# Swapping side chains in an antibody against an ArsR family regulator

The target was a bacterial ArsR family transcriptional regulator: MAKALDPHCRAFQSAIDLLARPWTGLILGLLQGGPLRFSELEERAQGVGAKTLSARLKELEARDVVARHVEAGPPVRVRYALTPRGQAFEGVAAAIERWGRVLVAEEAGPRAKTR

The starting binder was an antibody Fv with a heavy and a light chain: VH: QVQLVQSGAEVKKPGSSVKVSCKASGYFFLLNDIHWVRQAPGQGLEWIGYIFPLNGKTEYNQKFKDKATITADESTNTAYMELSSLRSEDTAVYYCARGHKPAGYWGQGTLVTVSS VL: DIQMTQSPSTLSASVGDRVTITCSASSSLDDVHWYQQKPGKAPKLLIYTTSTLHSGVPARFSGSGSGTEFTLTISSLQPDDFATYYCHQSDSTPETFGQGTKVEVK

This is the structural model for those sequences.
Amino acid sequence: MAKALDPHCRAFQSAIDLLARPWTGLILGLLQGGPLRFSELEERAQGVGAKTLSARLKELEARDVVARHVEAGPPVRVRYALTPRGQAFEGVAAAIERWGRVLVAEEAGPRAKTR
Amino acid sequence: QVQLVQSGAEVKKPGSSVKVSCKASGYFFLLNDIHWVRQAPGQGLEWIGYIFPLNGKTEYNQKFKDKATITADESTNTAYMELSSLRSEDTAVYYCARGHKPAGYWGQGTLVTVSS
Amino acid sequence: DIQMTQSPSTLSASVGDRVTITCSASSSLDDVHWYQQKPGKAPKLLIYTTSTLHSGVPARFSGSGSGTEFTLTISSLQPDDFATYYCHQSDSTPETFGQGTKVEVK
């Protein structure tokens, strides 16, 4: 386990650690479009298992980045949404999308035909 | 800042086709639904369908199944809707909108006029 | 298809009035969404999931309801609020809108 520099003093490191968790960026990106049910997240994030998705959502909920909304009734309905703190990811998402296009364009030179 | 910019107004003859574009910026294009909604002059809003660009999944209002084809081009962050076999009753403003039920950000609309 | 019926179809009101628009669905819904539209402009999302205000929407707008009956309320009508309002369901395909309620100056 890499030694943390000082998580109480390092906002940059906290953001990097959050985004480095598998599926976290994808979940945040999907929720940028509005609230989704667990099954909708699972379907859209193809390849994530339900156990992993549930664990990531619980971690994001604990950090007040995602809110879990439960509506009682037959049947019980659960939706996940970004909190105001999670919505601040919008500018980061835009920057990542721009940078990702630069990275792919460099790889898509005369020899690059892969994704 | 999310932006959806649509192609310009079209005037078409009955029986022809039109392809309306919707260029997206300011978000992960692949990870968000694009919906198409139409509004005939003086009328309400009518949902046509959507695409999820990452996997190309579409759902259509059955009314438009044989009328509209929704596609997305990830290389240009652009969604398209093609309308075929145009009739005068297809005259409407066509909107694209981004979001997962409901869509929260809308393009400016594209007027398609079908007349002889 | 789920039919969404708004009442009233047209409403004449003055600045400062409390305005209530109702939306009735032909089947029970989890949620209803509300849009405002002005002539020549795209619809603007006001309220989603029945009662949650969309970003930048003034607090005078509120939504409520459950089952088949939903309401949009404007607590004190402002000049900027003269527009057409639509309810919308996204629970079932095809997604459907109400026929609209035009709020016009009295």

Residues are numbered sequentially along each chain, and antibody residues are marked heavy or light. All structures and outcomes here are model predictions, so experiments might show something different.

The site centered on a target helix carrying Leu26, Gly29, Leu30, Gln32 and Gly33, the loop after it, and Glu43 and Arg44 on the next helix. The heavy chain covered this region and reached another helix around target Ala93. The light chain met target Pro35 and a basic patch of Arg37, Arg77 and Arg79.

Each step was compared with the parent, meaning the best design up to that point.

## Step 1: heavy N32K/R98H

The double swap heavy N32K/R98H ranked worse and was dropped. Heavy Asn32 had hydrogen bonded to the backbone of target Gly33, while lysine bonded to that of Gly29 and lay against Gln32 and Gly33. Heavy Arg98 had bonded to the backbone of target Gln32, but the shorter histidine found no lasting partner.

Heavy Phe28 also lost target Ala93 and Ile96, and heavy Asn77 lost its bond to Glu97. Either swap could have been responsible.

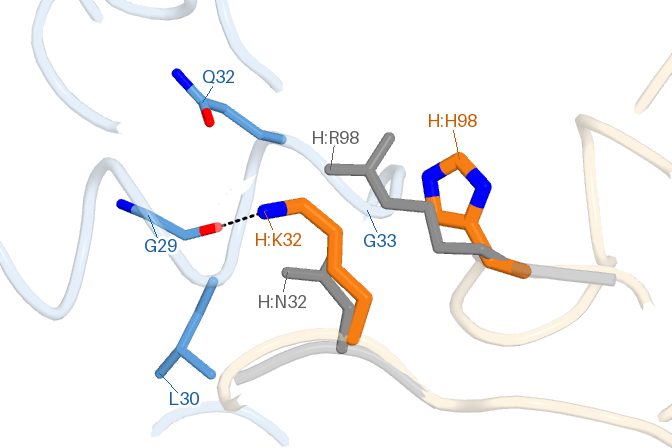
Heavy N32K/R98H beside target Gly29, Gln32 and Gly33, with old side chains in gray, new ones in orange and target residues in blue. In every panel, a dashed line is a polar contact in that particular model; the discussion ignores those that don't recur across predictions.

## Step 2: light D31N

Light D31N was predicted to be tolerated, with no clear gain, so the parent stayed. Light Asp31 had formed a salt bridge with target Arg79 while sitting near the negative Glu71. The neutral asparagine gave up the bridge and hydrogen bonded to Glu71. Losing an attraction and relieving a repulsion may have roughly canceled.

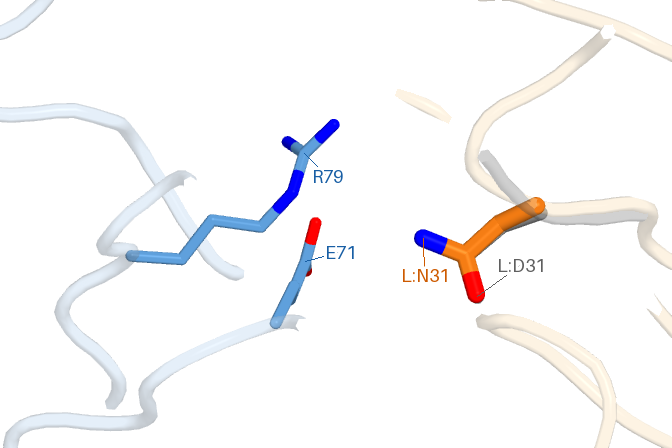
Light D31N with target Glu71 and Arg79.

## Step 3: heavy F52L

With heavy F52L, predicted affinity was lower, and the swap was discarded. The ring of heavy Phe52 had rested against both target Leu30 and Arg44, whereas leucine reached only Arg44. A broad aromatic face probably covers this surface better than a smaller, branched side chain.

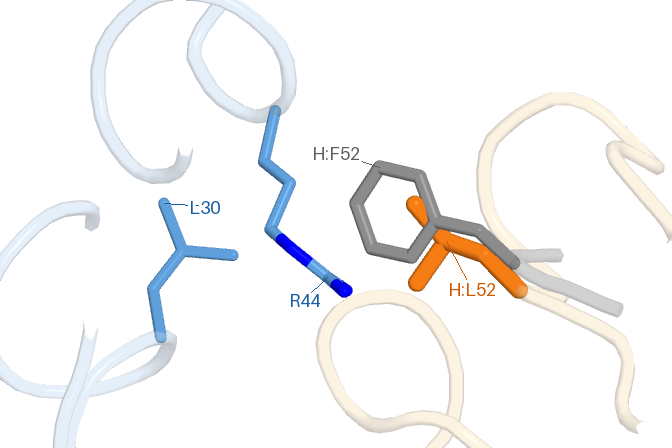
Heavy F52L with target Leu30 and Arg44.

## Step 4: heavy D33A / light Y48F

Heavy D33A / light Y48F was computed to be unfavorable and was not kept. Alanine removed the salt bridge between heavy Asp33 and target Arg44, leaving only a glancing contact. Light Phe48 lay against target Pro35 as the tyrosine had. The lost charge pair is the likelier cause, though neither swap was tested alone.

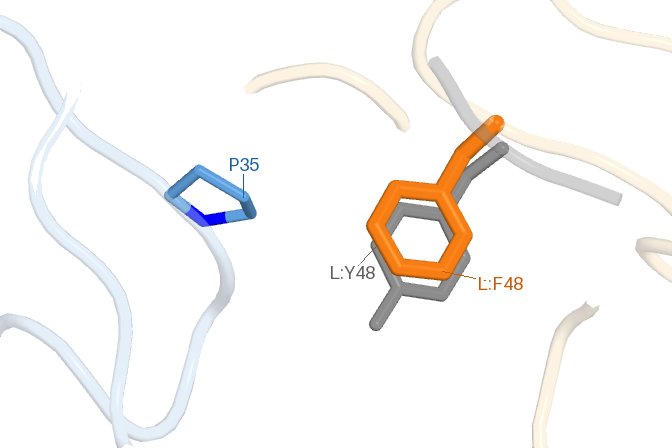
Light Y48F with target Pro35.

## Step 5: heavy K57H

Heavy K57H ranked about level with the parent, which was retained. Heavy Lys57 had made a salt bridge with target Glu43, and histidine made no consistent contact. Exposed charge pairs often contribute little because water competes for both partners, which may explain why this one seemed dispensable.

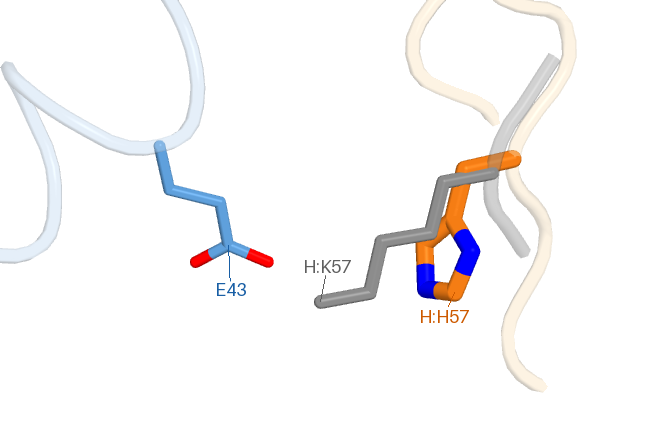
Heavy K57H with target Glu43.

## Step 6: heavy N55Q

Heavy N55Q was predicted to be advantageous and gave the new parent. Heavy Asn55 had only grazed target Gln46. Glutamine settled against that residue and hydrogen bonded to the backbone of target Glu43. Its extra methylene apparently put the same amide group within bonding distance.

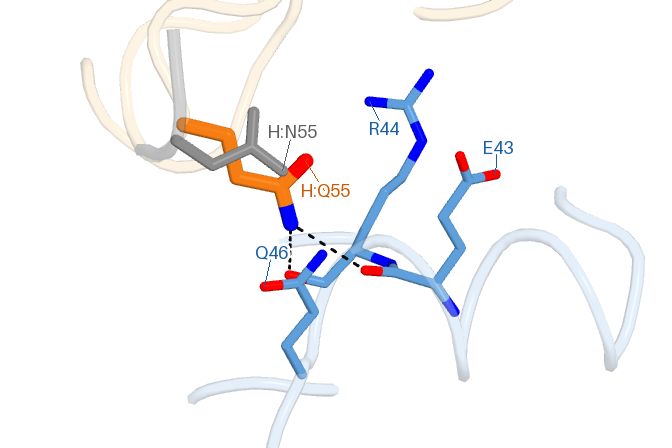
Heavy N55Q with target Glu43, Arg44 and Gln46.

## Step 7: light D31N

Repeated on the parent carrying heavy Gln55, light D31N again left predicted affinity about the same and was not adopted. The trade was as before: a hydrogen bond to target Glu71 replaced both the repulsion from Glu71 and the salt bridge with Arg79.

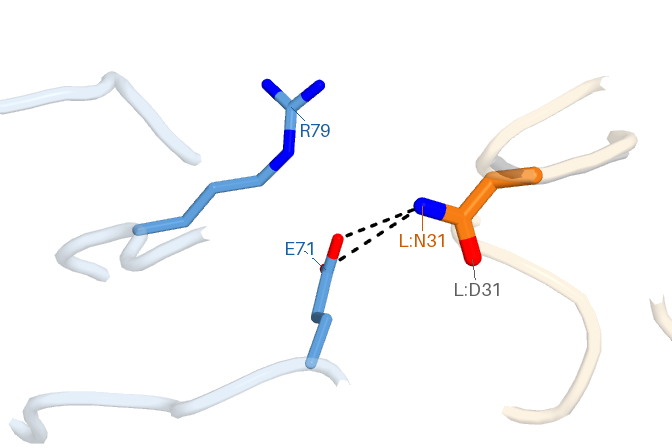
Light D31N beside target Glu71 and Arg79.

## Step 8: heavy H100L / light D31Y

The pair heavy H100L / light D31Y was predicted to be damaging and was dropped. Heavy His100 had been a hub, hydrogen bonding to target Arg44 and the backbones of Leu30 and Gly33 while nestling against Gly33, Leu36 and Arg44. Leucine, whose side chain cannot hydrogen bond, merely brushed Gly33.

Light Tyr31 replaced the salt bridge to target Arg79 with a hydrogen bond and packing, and light Tyr48 lost target Pro35. The histidine's vanished network looks like the main cost, although this step could not separate the swaps.

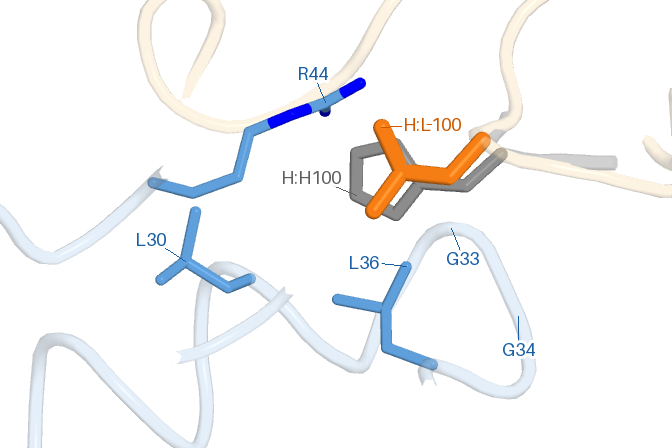
Heavy H100L with target Leu30, Gly33, Leu36 and Arg44.

## Step 9: heavy N32W/F52Y

Heavy N32W/F52Y ranked worse, leaving the parent in place. In that parent, heavy Asn32 bonded to the backbones of target Gly29 and Gly33. Tryptophan instead pressed against Gln32 and Gly33. Heavy Tyr52 kept the ring's contact with target Arg44 and bonded to its backbone, but lost Leu30.

Nearby, heavy Arg98 and His100 lost their bonds to the backbones of target Gln32 and Gly33, respectively. The bulky indole may have crowded those neighbors out of position.

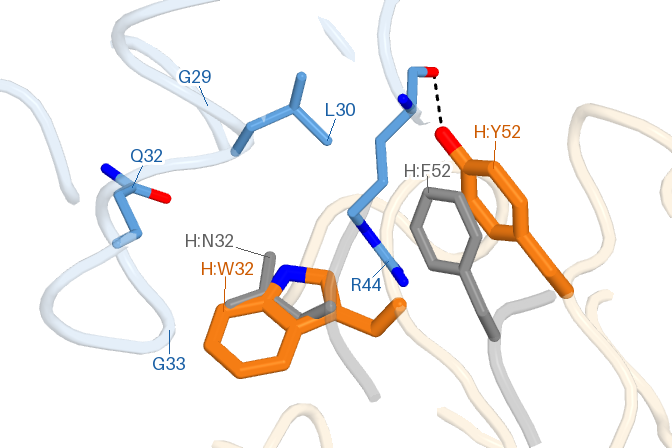
Heavy N32W/F52Y with target Gly29, Leu30, Gln32, Gly33 and Arg44.

## Step 10: heavy Y27F/F28L

Heavy Y27F/F28L was computed to be neutral and was not carried forward. Heavy position 27 made only marginal contact with either ring. Heavy Leu28 lay against target Ala93 and Glu97, as phenylalanine did in this parent, and its backbone bonded to target Gln32.

Elsewhere, light Thr49 gained contact with target Arg79, while heavy Asn32 lost its bond to Gly29. At least in this pairing, a nonaromatic hydrophobic residue seemed sufficient at heavy position 28.

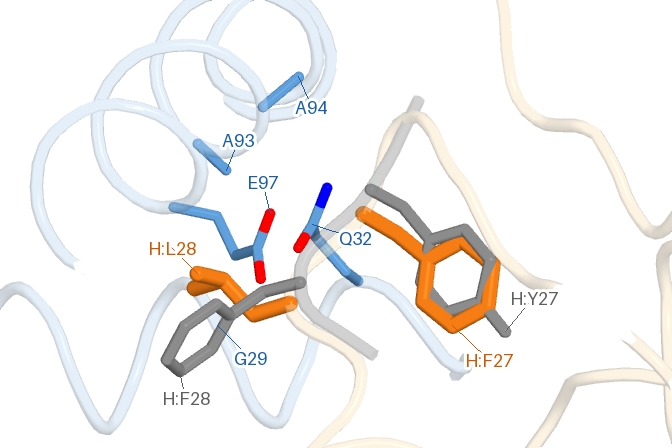
Heavy Y27F/F28L with target Gln32, Ala93, Ala94 and Glu97.

## Step 11: heavy F52Y

On its own, heavy F52Y was predicted to be tolerated but did not displace the parent. Tyrosine preserved the packing against target Leu30 and Arg44 and added a hydrogen bond to the Arg44 backbone. That bond may only have repaid the cost of taking a hydroxyl out of water. The result also points toward the tryptophan as the problem in step 9.

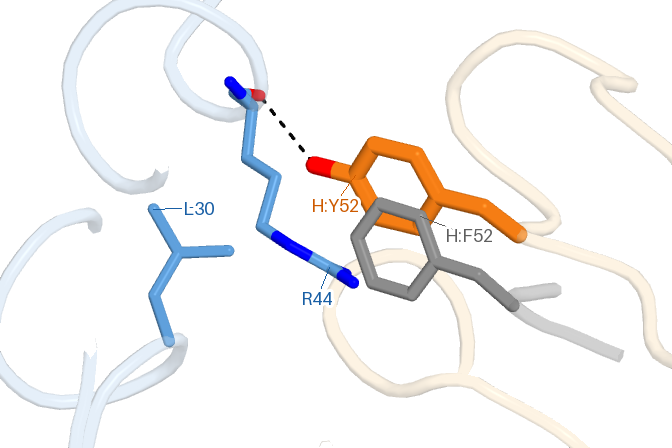
Heavy F52Y with target Leu30 and Arg44.

## Step 12: heavy L54R

Predicted affinity hardly moved with heavy L54R, and the parent stayed. Heavy Leu54 had only skimmed target Arg44. Arginine reached target Leu26 and hydrogen bonded to the backbones of Arg44 and Ala45. The added contacts do not explain the flat result, though ordering a long, flexible side chain has a cost.

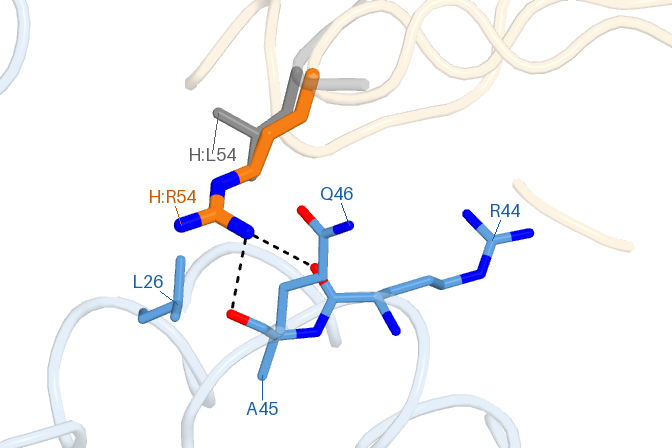
Heavy L54R with target Leu26, Arg44 and Ala45.

## Step 13: heavy D33R/R98H

Heavy D33R/R98H ranked far worse and was rejected. Where heavy Asp33 had paired with target Arg44, arginine now set two positive charges side by side. Heavy His98 lost the bond to the target Gln32 backbone, and heavy Lys57 lost its bridge to Glu43. New backbone bonds from heavy Phe28 to target Gln32 and from light Asp30 to target Arg77 did not compensate.

Charge reversal is a plausible main cause, but heavy R98H also appeared in the unfavorable step 1 and may share the blame.

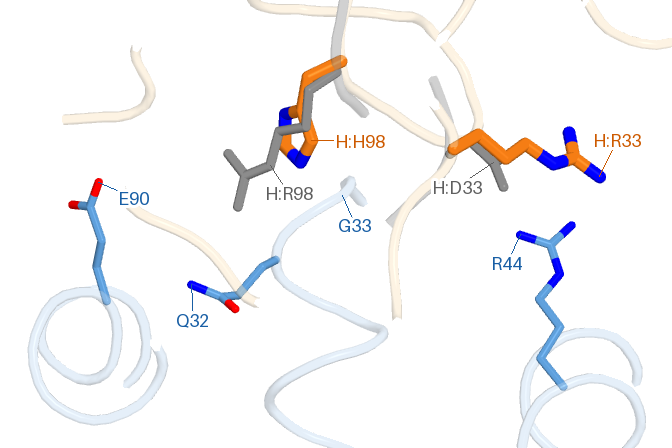
Heavy D33R/R98H with target Gln32, Gly33 and Arg44.

## Step 14: heavy N32I

With heavy N32I, predicted affinity was higher, and the swap joined heavy N55Q in the parent. Isoleucine gave up asparagine's bonds to the backbones of target Gly29 and Gly33 and rested against Gln32 and Gly33.

Glycine leaves an open patch of backbone that a compact nonpolar group can cover. Lysine and tryptophan had touched the same two residues in double swaps that ranked worse, so contact alone seems insufficient. Isoleucine may have fitted because it left its neighbors' contacts intact.

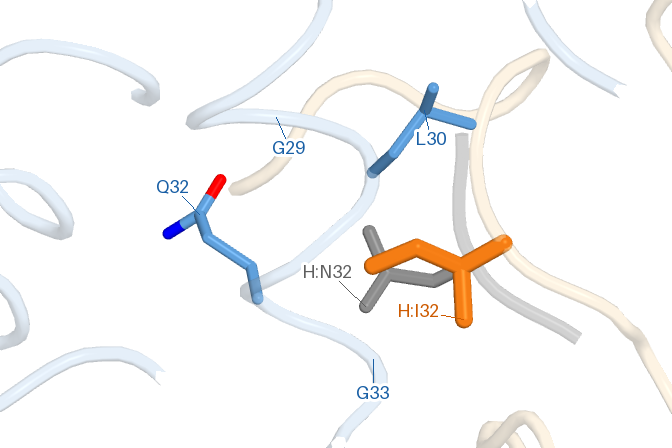
Heavy N32I with target Gly29, Gln32 and Gly33.

## Step 15: heavy F52Y/L54R

Heavy F52Y/L54R was computed to be favorable and was kept. Heavy Tyr52 lost target Leu30 but stayed against Arg44 and bonded to its backbone. Heavy Arg54 replaced leucine's faint contact with bonds to the backbones of target Arg44 and Ala45. Heavy Gln55, meanwhile, exchanged a bond to the Arg44 backbone for one to target Gln46.

Each swap had been neutral alone. They may cooperate around this stretch of backbone, but the parent now also carried heavy Ile32, which could have changed their effect.

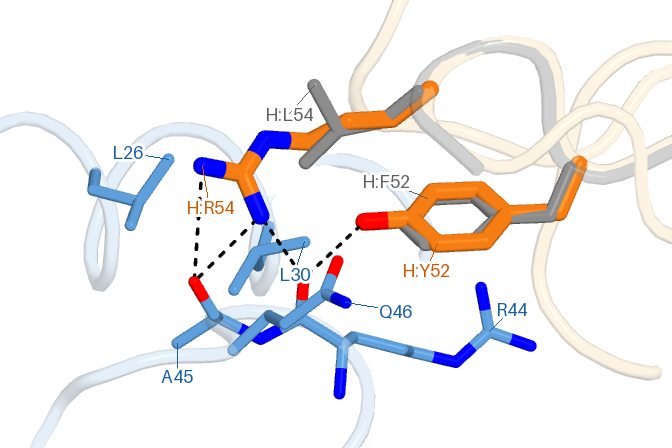
Heavy F52Y/L54R with target Leu30, Arg44, Ala45 and Gln46.

## The final design

The best design carried heavy N32I/F52Y/L54R/N55Q: VH: QVQLVQSGAEVKKPGSSVKVSCKASGYFFLLIDIHWVRQAPGQGLEWIGYIYPRQGKTEYNQKFKDKATITADESTNTAYMELSSLRSEDTAVYYCARGHKPAGYWGQGTLVTVSS VL: DIQMTQSPSTLSASVGDRVTITCSASSSLDDVHWYQQKPGKAPKLLIYTTSTLHSGVPARFSGSGSGTEFTLTISSLQPDDFATYYCHQSDSTPETFGQGTKVEVK

It ranked far better than the starting antibody, and its interface was predicted with confidence.

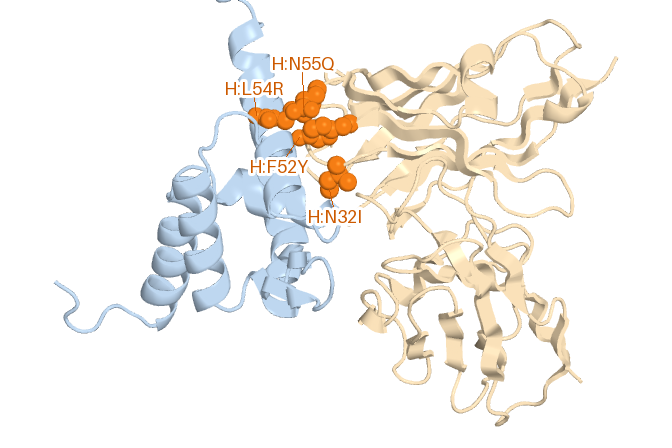
The whole final complex, with the target in pale blue, the binder in pale orange and the side chains of heavy N32I/F52Y/L54R/N55Q as orange spheres.

## What this target wants from a binder

The predictions favor a binder built around target Arg44 and the helix end at Gln32 and Gly33. That means keeping an acid at heavy 33, histidine at heavy 100 and arginine at heavy 98, although these were only ever changed in double swaps. The gains came from a compact hydrophobic residue at heavy 32, glutamine at heavy 55, and tyrosine at heavy 52 together with arginine at heavy 54. The last three all bonded to the target backbone from Glu43 to Ala45.

Hydrophobic residues at heavy 28 and 31 covered the neighboring helices, and light Asp30 paired with the basic patch, though of these only heavy 28 was varied. Heavy 57 and light 31 appeared more forgiving, each giving up a salt bridge at little predicted cost.

The predictions argue against removing or reversing the charge facing target Arg44, replacing the ring at heavy 52 with leucine, or placing long or bulky side chains at heavy 32, where they may disturb neighboring contacts.